Nanobody edits against a bacterial GIY-YIG domain-containing protein

The site on this bacterial GIY-YIG domain-containing protein posed a mixed chemical problem. Hydrophobic side chains lay among charged ones, many of them glutamates, across strands and helices, so a binder had to cover nonpolar surface without leaving polar groups buried and unpaired. All structures and binding effects described here were computed by a predictive model, and none was measured in the laboratory.

The target sequence was: MVFFVYILQSLKDRSFYVGVSHNPEERLEKHNRPHKGYTGRKQPWVLVYTETFPTKTEALKRENFIKAQKSRVFIENLIKGSSAG

The starting nanobody was: EVQLVESGGGLVQPGGSLRLSCAASGFTFETYAMSWVRQAPGKGLEWIGRITGIDFDKYNPSLKSLVTISRDNSKNTLYLQMNSLRAEDTATYYCAKAVYFDANSDNEIESLKYWGQGTTVTVSS

A model of the two together, with the target as the first chain:
């Protein structure tokens, strides 16, 4: 089973959400359904980054690393590195 | 049901330009990344590039000088602009919906789950 670190960007306010899942499509759809809370107030969300890992532990480690930067610029560079090729 | 329908293919002279379109339905187009892939006669699949719903794009380095990917989320339409076309660009061109994409992968094709039927471009004198 493959695990993903994924990043979403809000079209409402450009904020980022970082998560881990084995099914990023399912998570994107859930975040975009009406609900209360942080992601519900900022819909719609766009999938802007994914990164694959062979284990959940490695994906969670990567998620924690990304969140620990507490840096919009770090995330933007991560996305740009994916886009620049 | 996800449906992707490519159009705009045809015969074009070397050095010419062509814009392909992909009409999408059955999903929330703006929230997903979309890709273009081509297959020349007798050859394997070649990934062209990808664009997210916020217009961040990535291109196959060998093709990025020839192509521009864009999208119009209000029309659920993906575009591929091709310029300075050569005979070697003759291929069937497909659009595809990405359900994920691997930022570090050399093979963006494995992540493409839903594909159109393709549109054929022939570059010939």
């Amino acid at each position: 089973m493959v695990f993903f670190v994924y990043i979403l960007q809000s079209l409402k306010d450009r904020s980022f959400y970082v998560g881990v899942s084995h099914n990023p499509e399912e998570r994107l759809e859930k975040h975009n359904r009406p609900h209360k809370g942080y992601t519900g107030r900022k819909q719609p969300w766009v999938l802007v980054y994914t990164e694959t890992f062979p284990t959940k532990t490695e994906a969670l480690k990567r998620e924690n690393f990304i969140k620990a930067q507490k840096s919009r610029v770090f995330i933007e560079n991560l996305i740009k590195g994916s886009s620049a090729g | 049901e996800v449906q992707l329908v490519e159009s705009g293919g045809g015969l074009v002279q070397p050095g010419g330009s062509l814009r392909l379109s992909c009409a999408a339905s059955g999903f929330t187009f703006e929230t997903y990344a979309m890709s273009w892939v081509r297959q020349a006669p007798g050859k394997g699949l070649e990934w062209i590039g990808r664009i997210t719903g916020i217009d961040f794009d990535k291109y196959n380095p060998s093709l990025k000088s020839l192509v521009t990917i864009s999208r119009d989320n209000s029309k659920n339409t993906l575009y591929l602009q091709m310029n300075s076309l050569r005979a070697e660009d003759t291929a069937t061109y497909y659009c595809a919906k990405a359900v994920y994409f691997d930022a570090n992968s050399d093979n963006e094709i494995e992540s493409l789950k839903y594909w159109g039927q393709g549109t054929t471009v022939t570059v010939s004198s």

Numbering ran sequentially along each chain, with no antibody scheme. A script chose the edits and applied them to the working design, meaning the best nanobody so far.

The first variant was Y32N+Y100Q. In CDR1, Y32 had touched target E25 and L28 and hydrogen-bonded to E29, while Y100 in CDR3 had rested on target F4 and T50. Scoring the pair suggested much poorer binding. The variant could not be placed reliably on the target, so its contacts were unknown. Losing both aromatic rings may have removed too much packing surface.

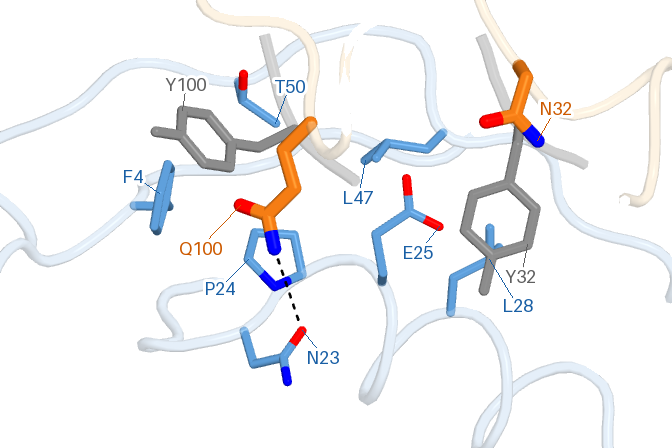
Y32N+Y100Q near target F4, E25, L28 and T50, with old side chains gray, new ones orange and target residues blue. Throughout, dashed lines are the polar contacts of just the one model drawn; the text goes by what most predictions agree on, which may be fewer bonds.

A98V+N104R changed CDR3, where A98 had no consistent target contact and N104 had hydrogen-bonded to target E51. Here the edits raised predicted binding, and both were carried forward. V98 also stayed out of the interface, whereas R104 lay against target E51 and formed a salt bridge with it. Charge pairing was the likelier cause, although this variant did not separate the edits.

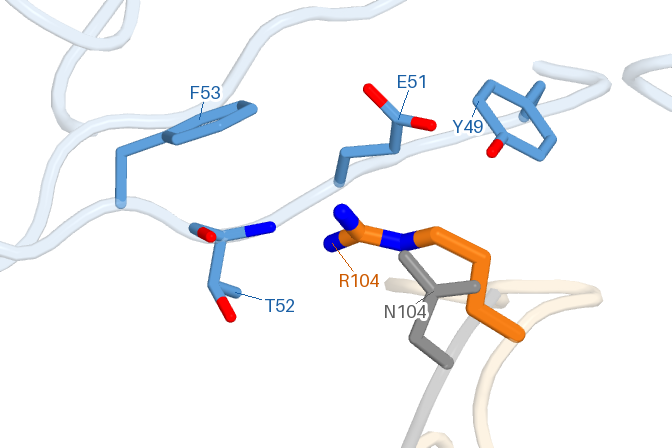
N104R beside target Y49, E51, T52 and F53.

Y100P replaced the tyrosine lying on target F4 and T50. Given this edit, the variant was expected to surpass the working design, and it took over that role. P100 kept those partners and added target P24 and E25, while binder T31 gained contact with target L28 and a backbone hydrogen bond to L47. The compact, rigid ring probably let CDR3 and CDR1 settle closer to the surface.

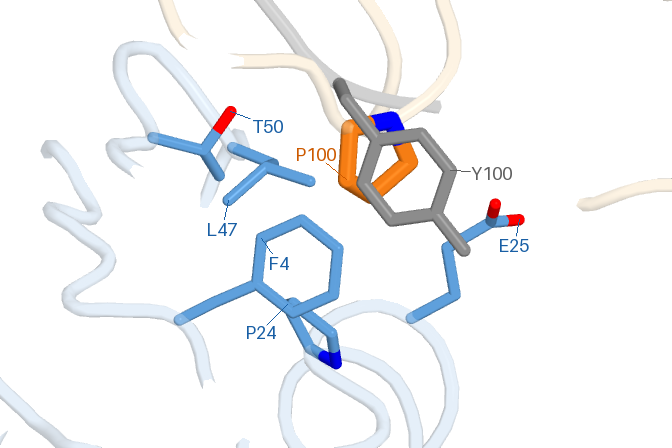
Y100P among target F4, P24, E25 and T50.

P100N+D102N replaced that proline along with D102, which had touched target E51 and hydrogen-bonded to T52. The predicted result was a large loss relative to the working design. N100 retained only target T50, and N102 merely grazed the same residue. Lost proline packing and the lost hydrogen bond could both have contributed.

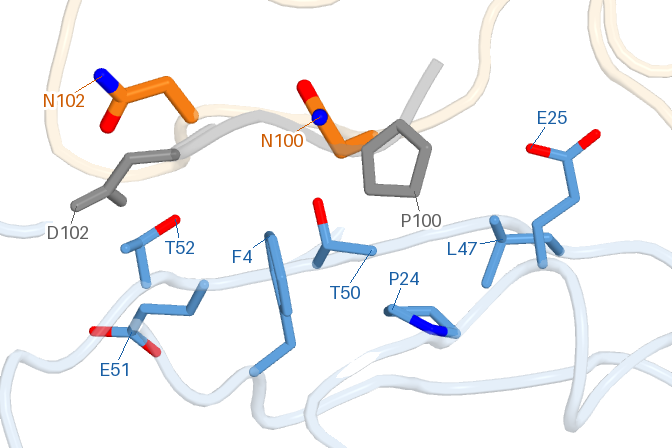
P100N+D102N near target F4, P24, T50 and T52.

P100N+D102S altered the same pair of CDR3 contacts, this time with serine at 102. Scoring placed its predicted binding below the working design. N100 only brushed target F4 and T50, and S102 had no lasting partner. Serine was less costly than asparagine at 102, for reasons the contacts did not reveal.

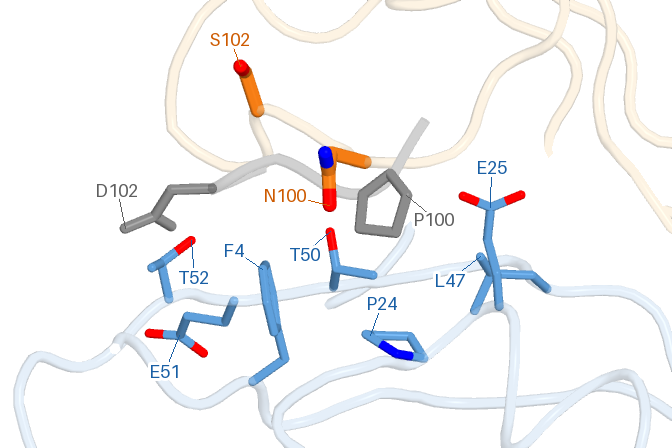
P100N+D102S near target F4, P24, T50 and T52.

A33I+K97H changed a CDR1 alanine in slight contact with target L47 and a CDR3 lysine salt-bridged to target E25. The binder bearing these edits greatly underperformed the working design in the prediction. I33 packed against target L47 and V48, but H97 scarcely reached E25. A shorter, mostly neutral histidine was probably a poor substitute for lysine, though crowding by isoleucine could not be excluded.

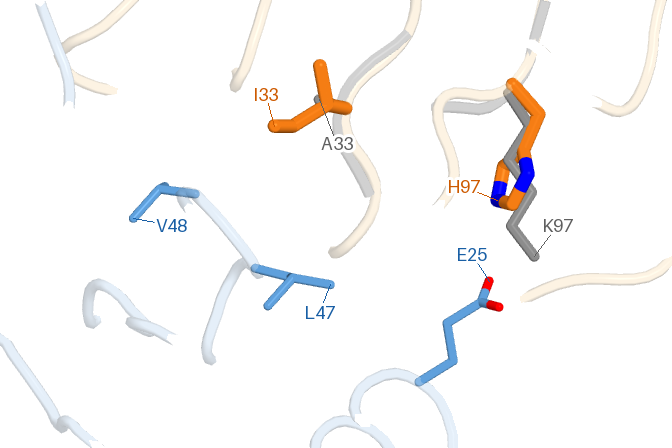
A33I+K97H beside target E25, L47 and V48.

F56Y added a hydroxyl to a CDR2 ring that had contacted target Q9, F16, E76, I79 and K80. Scoring suggested essentially unchanged binding, and the edit was not kept. Y56 hydrogen-bonded to target Q9 and reached V48 but left F16 and E76, and binder D55 lost its own bond to Q9. The gains and losses appeared to cancel.

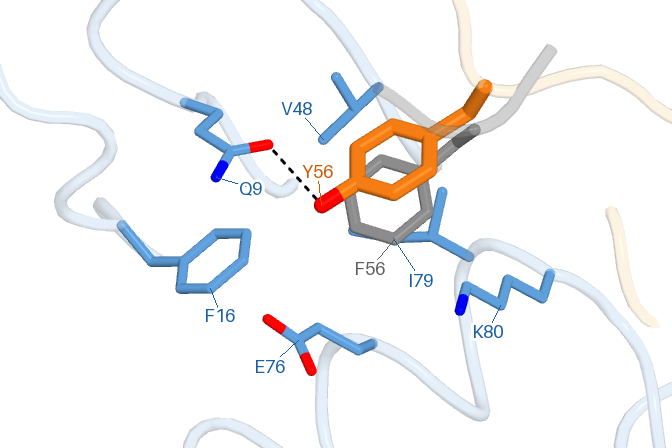
F56Y among target Q9, F16, V48, E76, I79 and K80.

In Y32F+I54L, the old tyrosine had touched target L28 and hydrogen-bonded to E25 and E29, and the CDR2 isoleucine had lain against target Q9, L11 and V46. Here the edits kept predicted binding steady and were not adopted. F32 still packed against target E25 and L28 without the hydrogen bonds, and L54 added target R14 to the old contacts. The tyrosine hydroxyl seemed dispensable, unless leucine compensated for it.

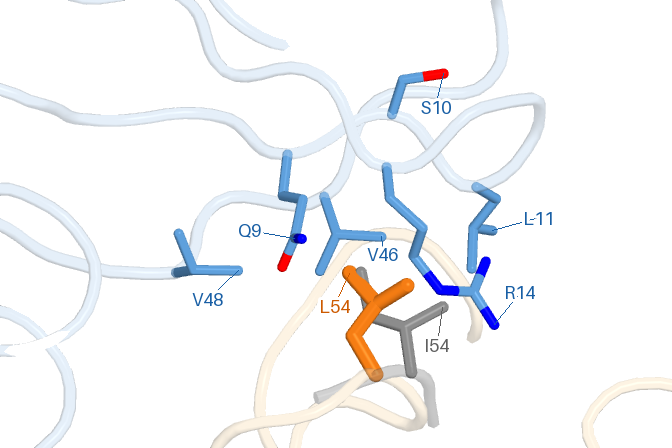
I54L beside target Q9, L11, R14 and V46.

D55G+P100F removed a CDR2 aspartate that had hydrogen-bonded to target Q9 and paired with R14, along with the proline seated on target F4, P24, E25 and T50. The variant was expected to fall short of the working design. G55 made no stable contact, F100 reached only target F4, and the nanobody shifted on the site. Either the missing salt bridge or the bulkier ring could have been responsible.

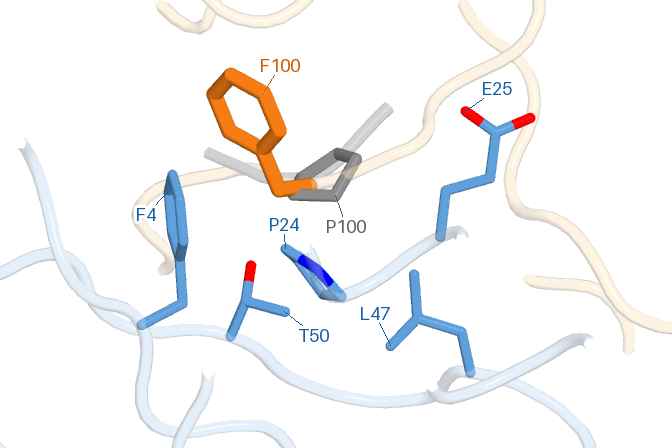
P100F near target F4, P24, E25 and T50.

E30W+I54Y enlarged a CDR1 glutamate that had skimmed target L11, P44 and V46, and the isoleucine on target Q9, L11 and V46. The modelled result was a loss in binding. W30 lay on target L11 and P44, while Y54 bonded to the L11 backbone and touched R14 but left Q9 and V46. Binder T31 and T52 also lost contacts, suggesting that the large rings displaced their neighbours.

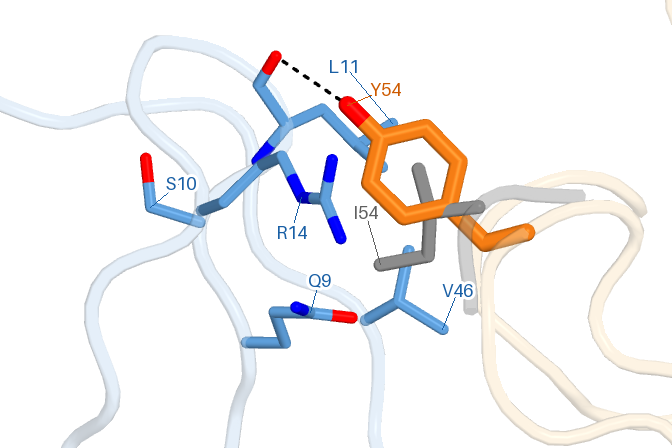
I54Y beside target Q9, L11, R14 and V46.

T31M lengthened a CDR1 residue that had touched target L28 and W45 and shared a backbone hydrogen bond with L47. Scoring placed it level with the working design in predicted binding, so threonine stayed. M31 exchanged target W45 for N32 and preserved the rest. A bond made through the backbone plausibly left some freedom in the side chain.

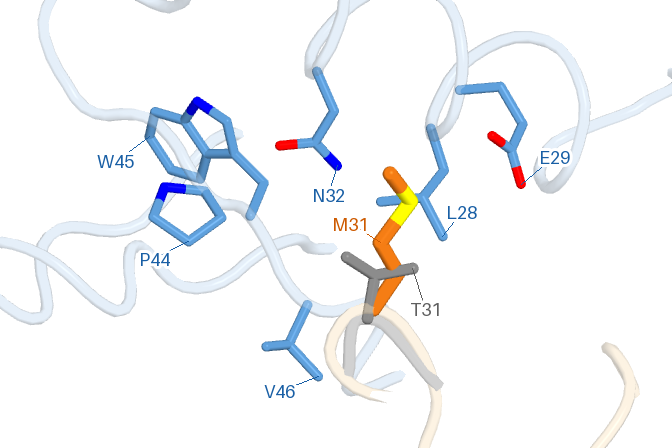
T31M near target L28, N32 and W45.

R104N restored the starting asparagine. In the working design, R104 had stretched over target E51 and F53 and hydrogen-bonded to the T52 backbone, despite the nearby positive charge of target R62. The binder bearing this edit was predicted to underperform by a wide margin. N104 hydrogen-bonded to target Y49 and E51 but lost the arginine's packing. This single edit showed that arginine mattered, probably for both its reach and its charge beside an acidic residue.

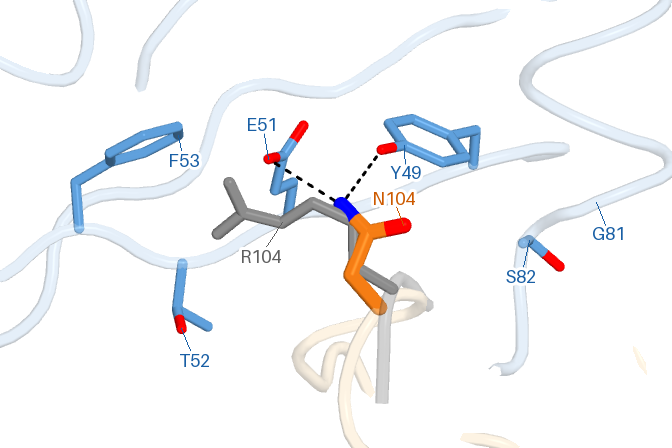
R104N beside target Y49, E51, T52 and F53.

D55G+D106P replaced the aspartate engaging target Q9 and R14, and a CDR3 aspartate with no regular partner. Scoring suggested poorer binding. G55 lost the hydrogen bond and salt bridge, and P106 only grazed target G85. The lost polar contacts offered a simple explanation, but proline might also have strained CDR3.

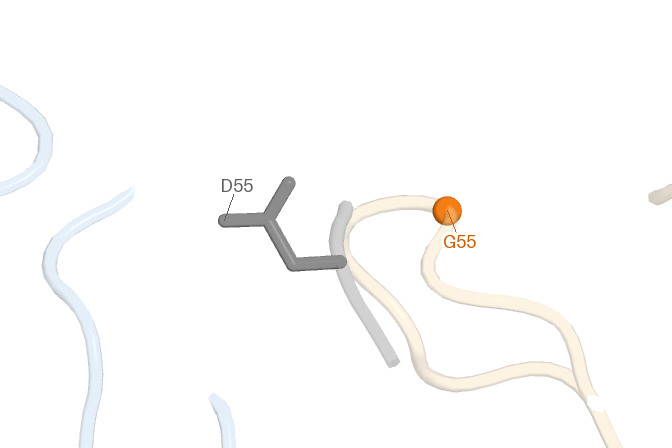
D55G with the old binder laid onto the new pose and no target residue close enough to be drawn.

E30V+Y32H changed the glutamate loosely touching target L11, P44 and V46, and the tyrosine engaging target E25, L28 and E29. Here predicted binding held steady, and the working design was retained. V30 remained peripheral, while H32 kept a hydrogen bond to target E25 and contact with L28. A smaller polar ring apparently did much of the tyrosine's job.

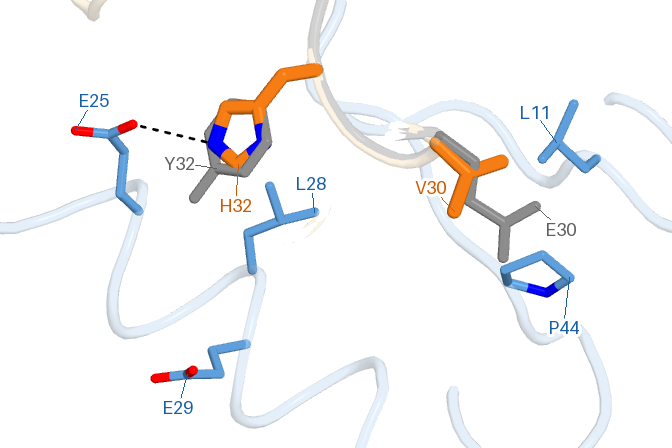
E30V+Y32H near target L11, E25, L28, E29 and P44.

F56L+I109L replaced the ring on target Q9, F16, E76, I79 and K80, and a CDR3 isoleucine with no persistent contact. Given these edits, the variant was expected to bind better than the working design, and both were carried forward. L56 kept all those partners except Q9, L109 stayed off the target, and binder R50 gained a hydrogen bond to the backbone of target I79. Leucine may have fitted more snugly against this helix, though an indirect effect of I109L remained possible.

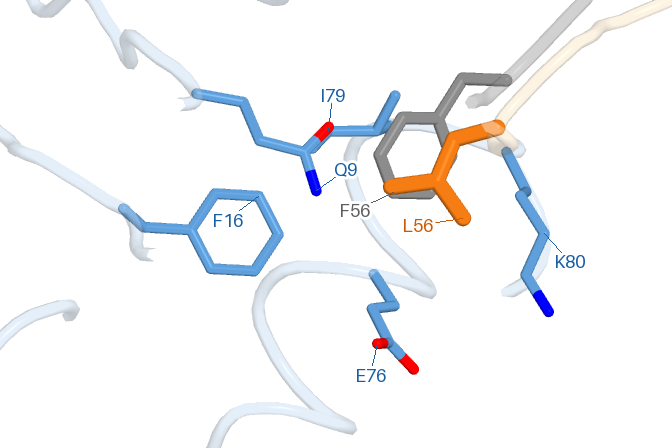
F56L among target Q9, F16, E76, I79 and K80.

T31A+P100K changed the threonine on target L28 and W45 and the proline on target F4, P24, E25 and T50. The computed result was a large loss in binding. A31 kept target L28 and the backbone bond to L47 but lost W45, K100 hardly met target T50, and the binding pose moved. Because T31M had given up W45 without evident cost, exchanging proline for a long, flexible lysine was the likelier cause.

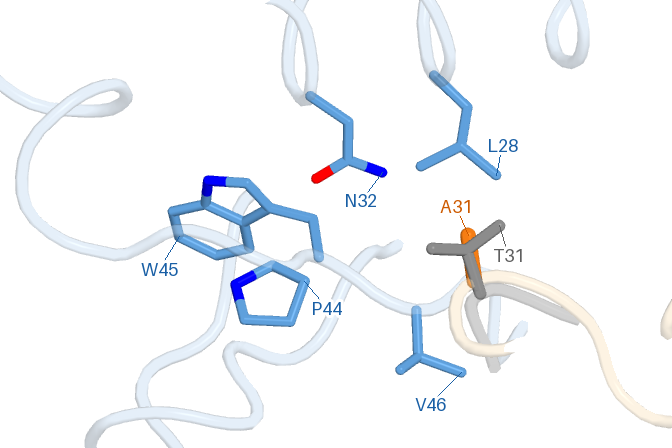
T31A near target L28, N32 and W45.

D55G+D57E altered CDR2, where D55 by then only brushed target Q9 and R14, and D57 had no settled contact. Scoring placed its predicted binding far below the working design. Neither new residue engaged the target, and the intervening L56 lost target F16 and E76. The weak contacts of D55 could hardly explain so large a drop, so a change in loop shape or flexibility seemed more plausible.

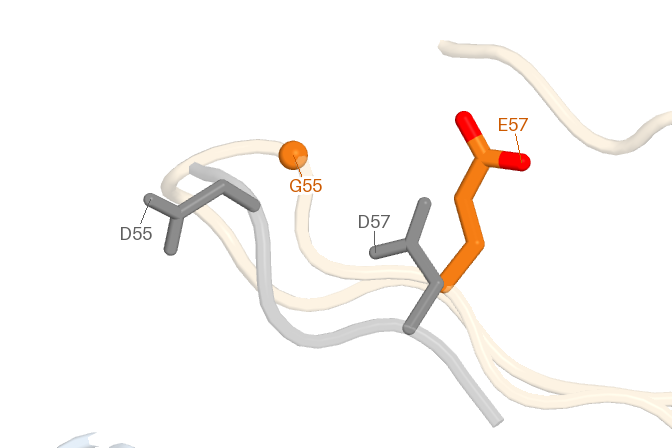
D55G+D57E with the old binder laid onto the new pose and no target residue near enough to be drawn.

The best design overall carried F56L+A98V+Y100P+N104R+I109L. It was predicted to bind far better than the starting nanobody, and its interface was modelled with confidence.

Its sequence was: EVQLVESGGGLVQPGGSLRLSCAASGFTFETYAMSWVRQAPGKGLEWIGRITGIDLDKYNPSLKSLVTISRDNSKNTLYLQMNSLRAEDTATYYCAKVVPFDARSDNELESLKYWGQGTTVTVSS

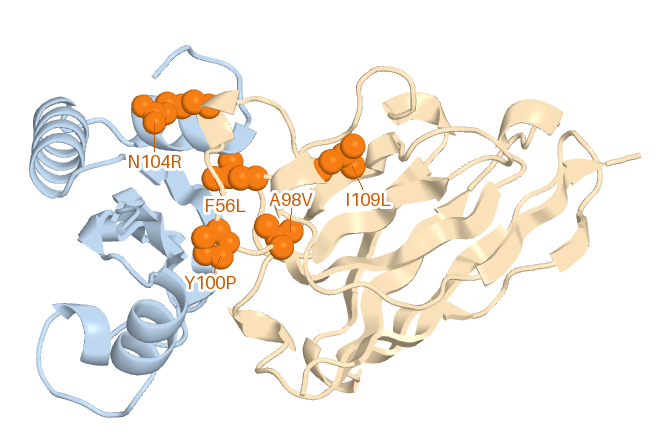
The whole final complex, with the target pale blue, the binder pale orange and side chains that differ from the start as orange spheres.

Taken together, the predictions favored a CDR3 that followed the target strand from Y49 to F53, with binder F101 and A103 making backbone hydrogen bonds to target T50 and binder D102 bonding to target T52. The clearest preferences, each supported by a single edit, were a compact proline at 100 against target F4, P24, E25 and T50, and a long, positive arginine at 104 over target E51 and F53. Paired edits gave less certain support to lysine at 97 opposite target E25, leucine at 56 against target F16 and I79, and aspartate at 55 and 102. Neither V98 nor L109 had a demonstrated benefit of its own.

Elsewhere on the binder the predictions were more permissive, accepting tyrosine, phenylalanine or histidine at 32, threonine or methionine at 31, glutamate or valine at 30, and isoleucine or leucine at 54. They disfavored asparagine at 104 and variants with a flexible polar residue or a large ring at 100, glycine at 55, or bulky aromatics at 30 and 54 together. Added bulk or a new hydrogen bond was not enough by itself, and the favored side chains appeared to be those that matched the local shape and charge while leaving neighbouring loops seated.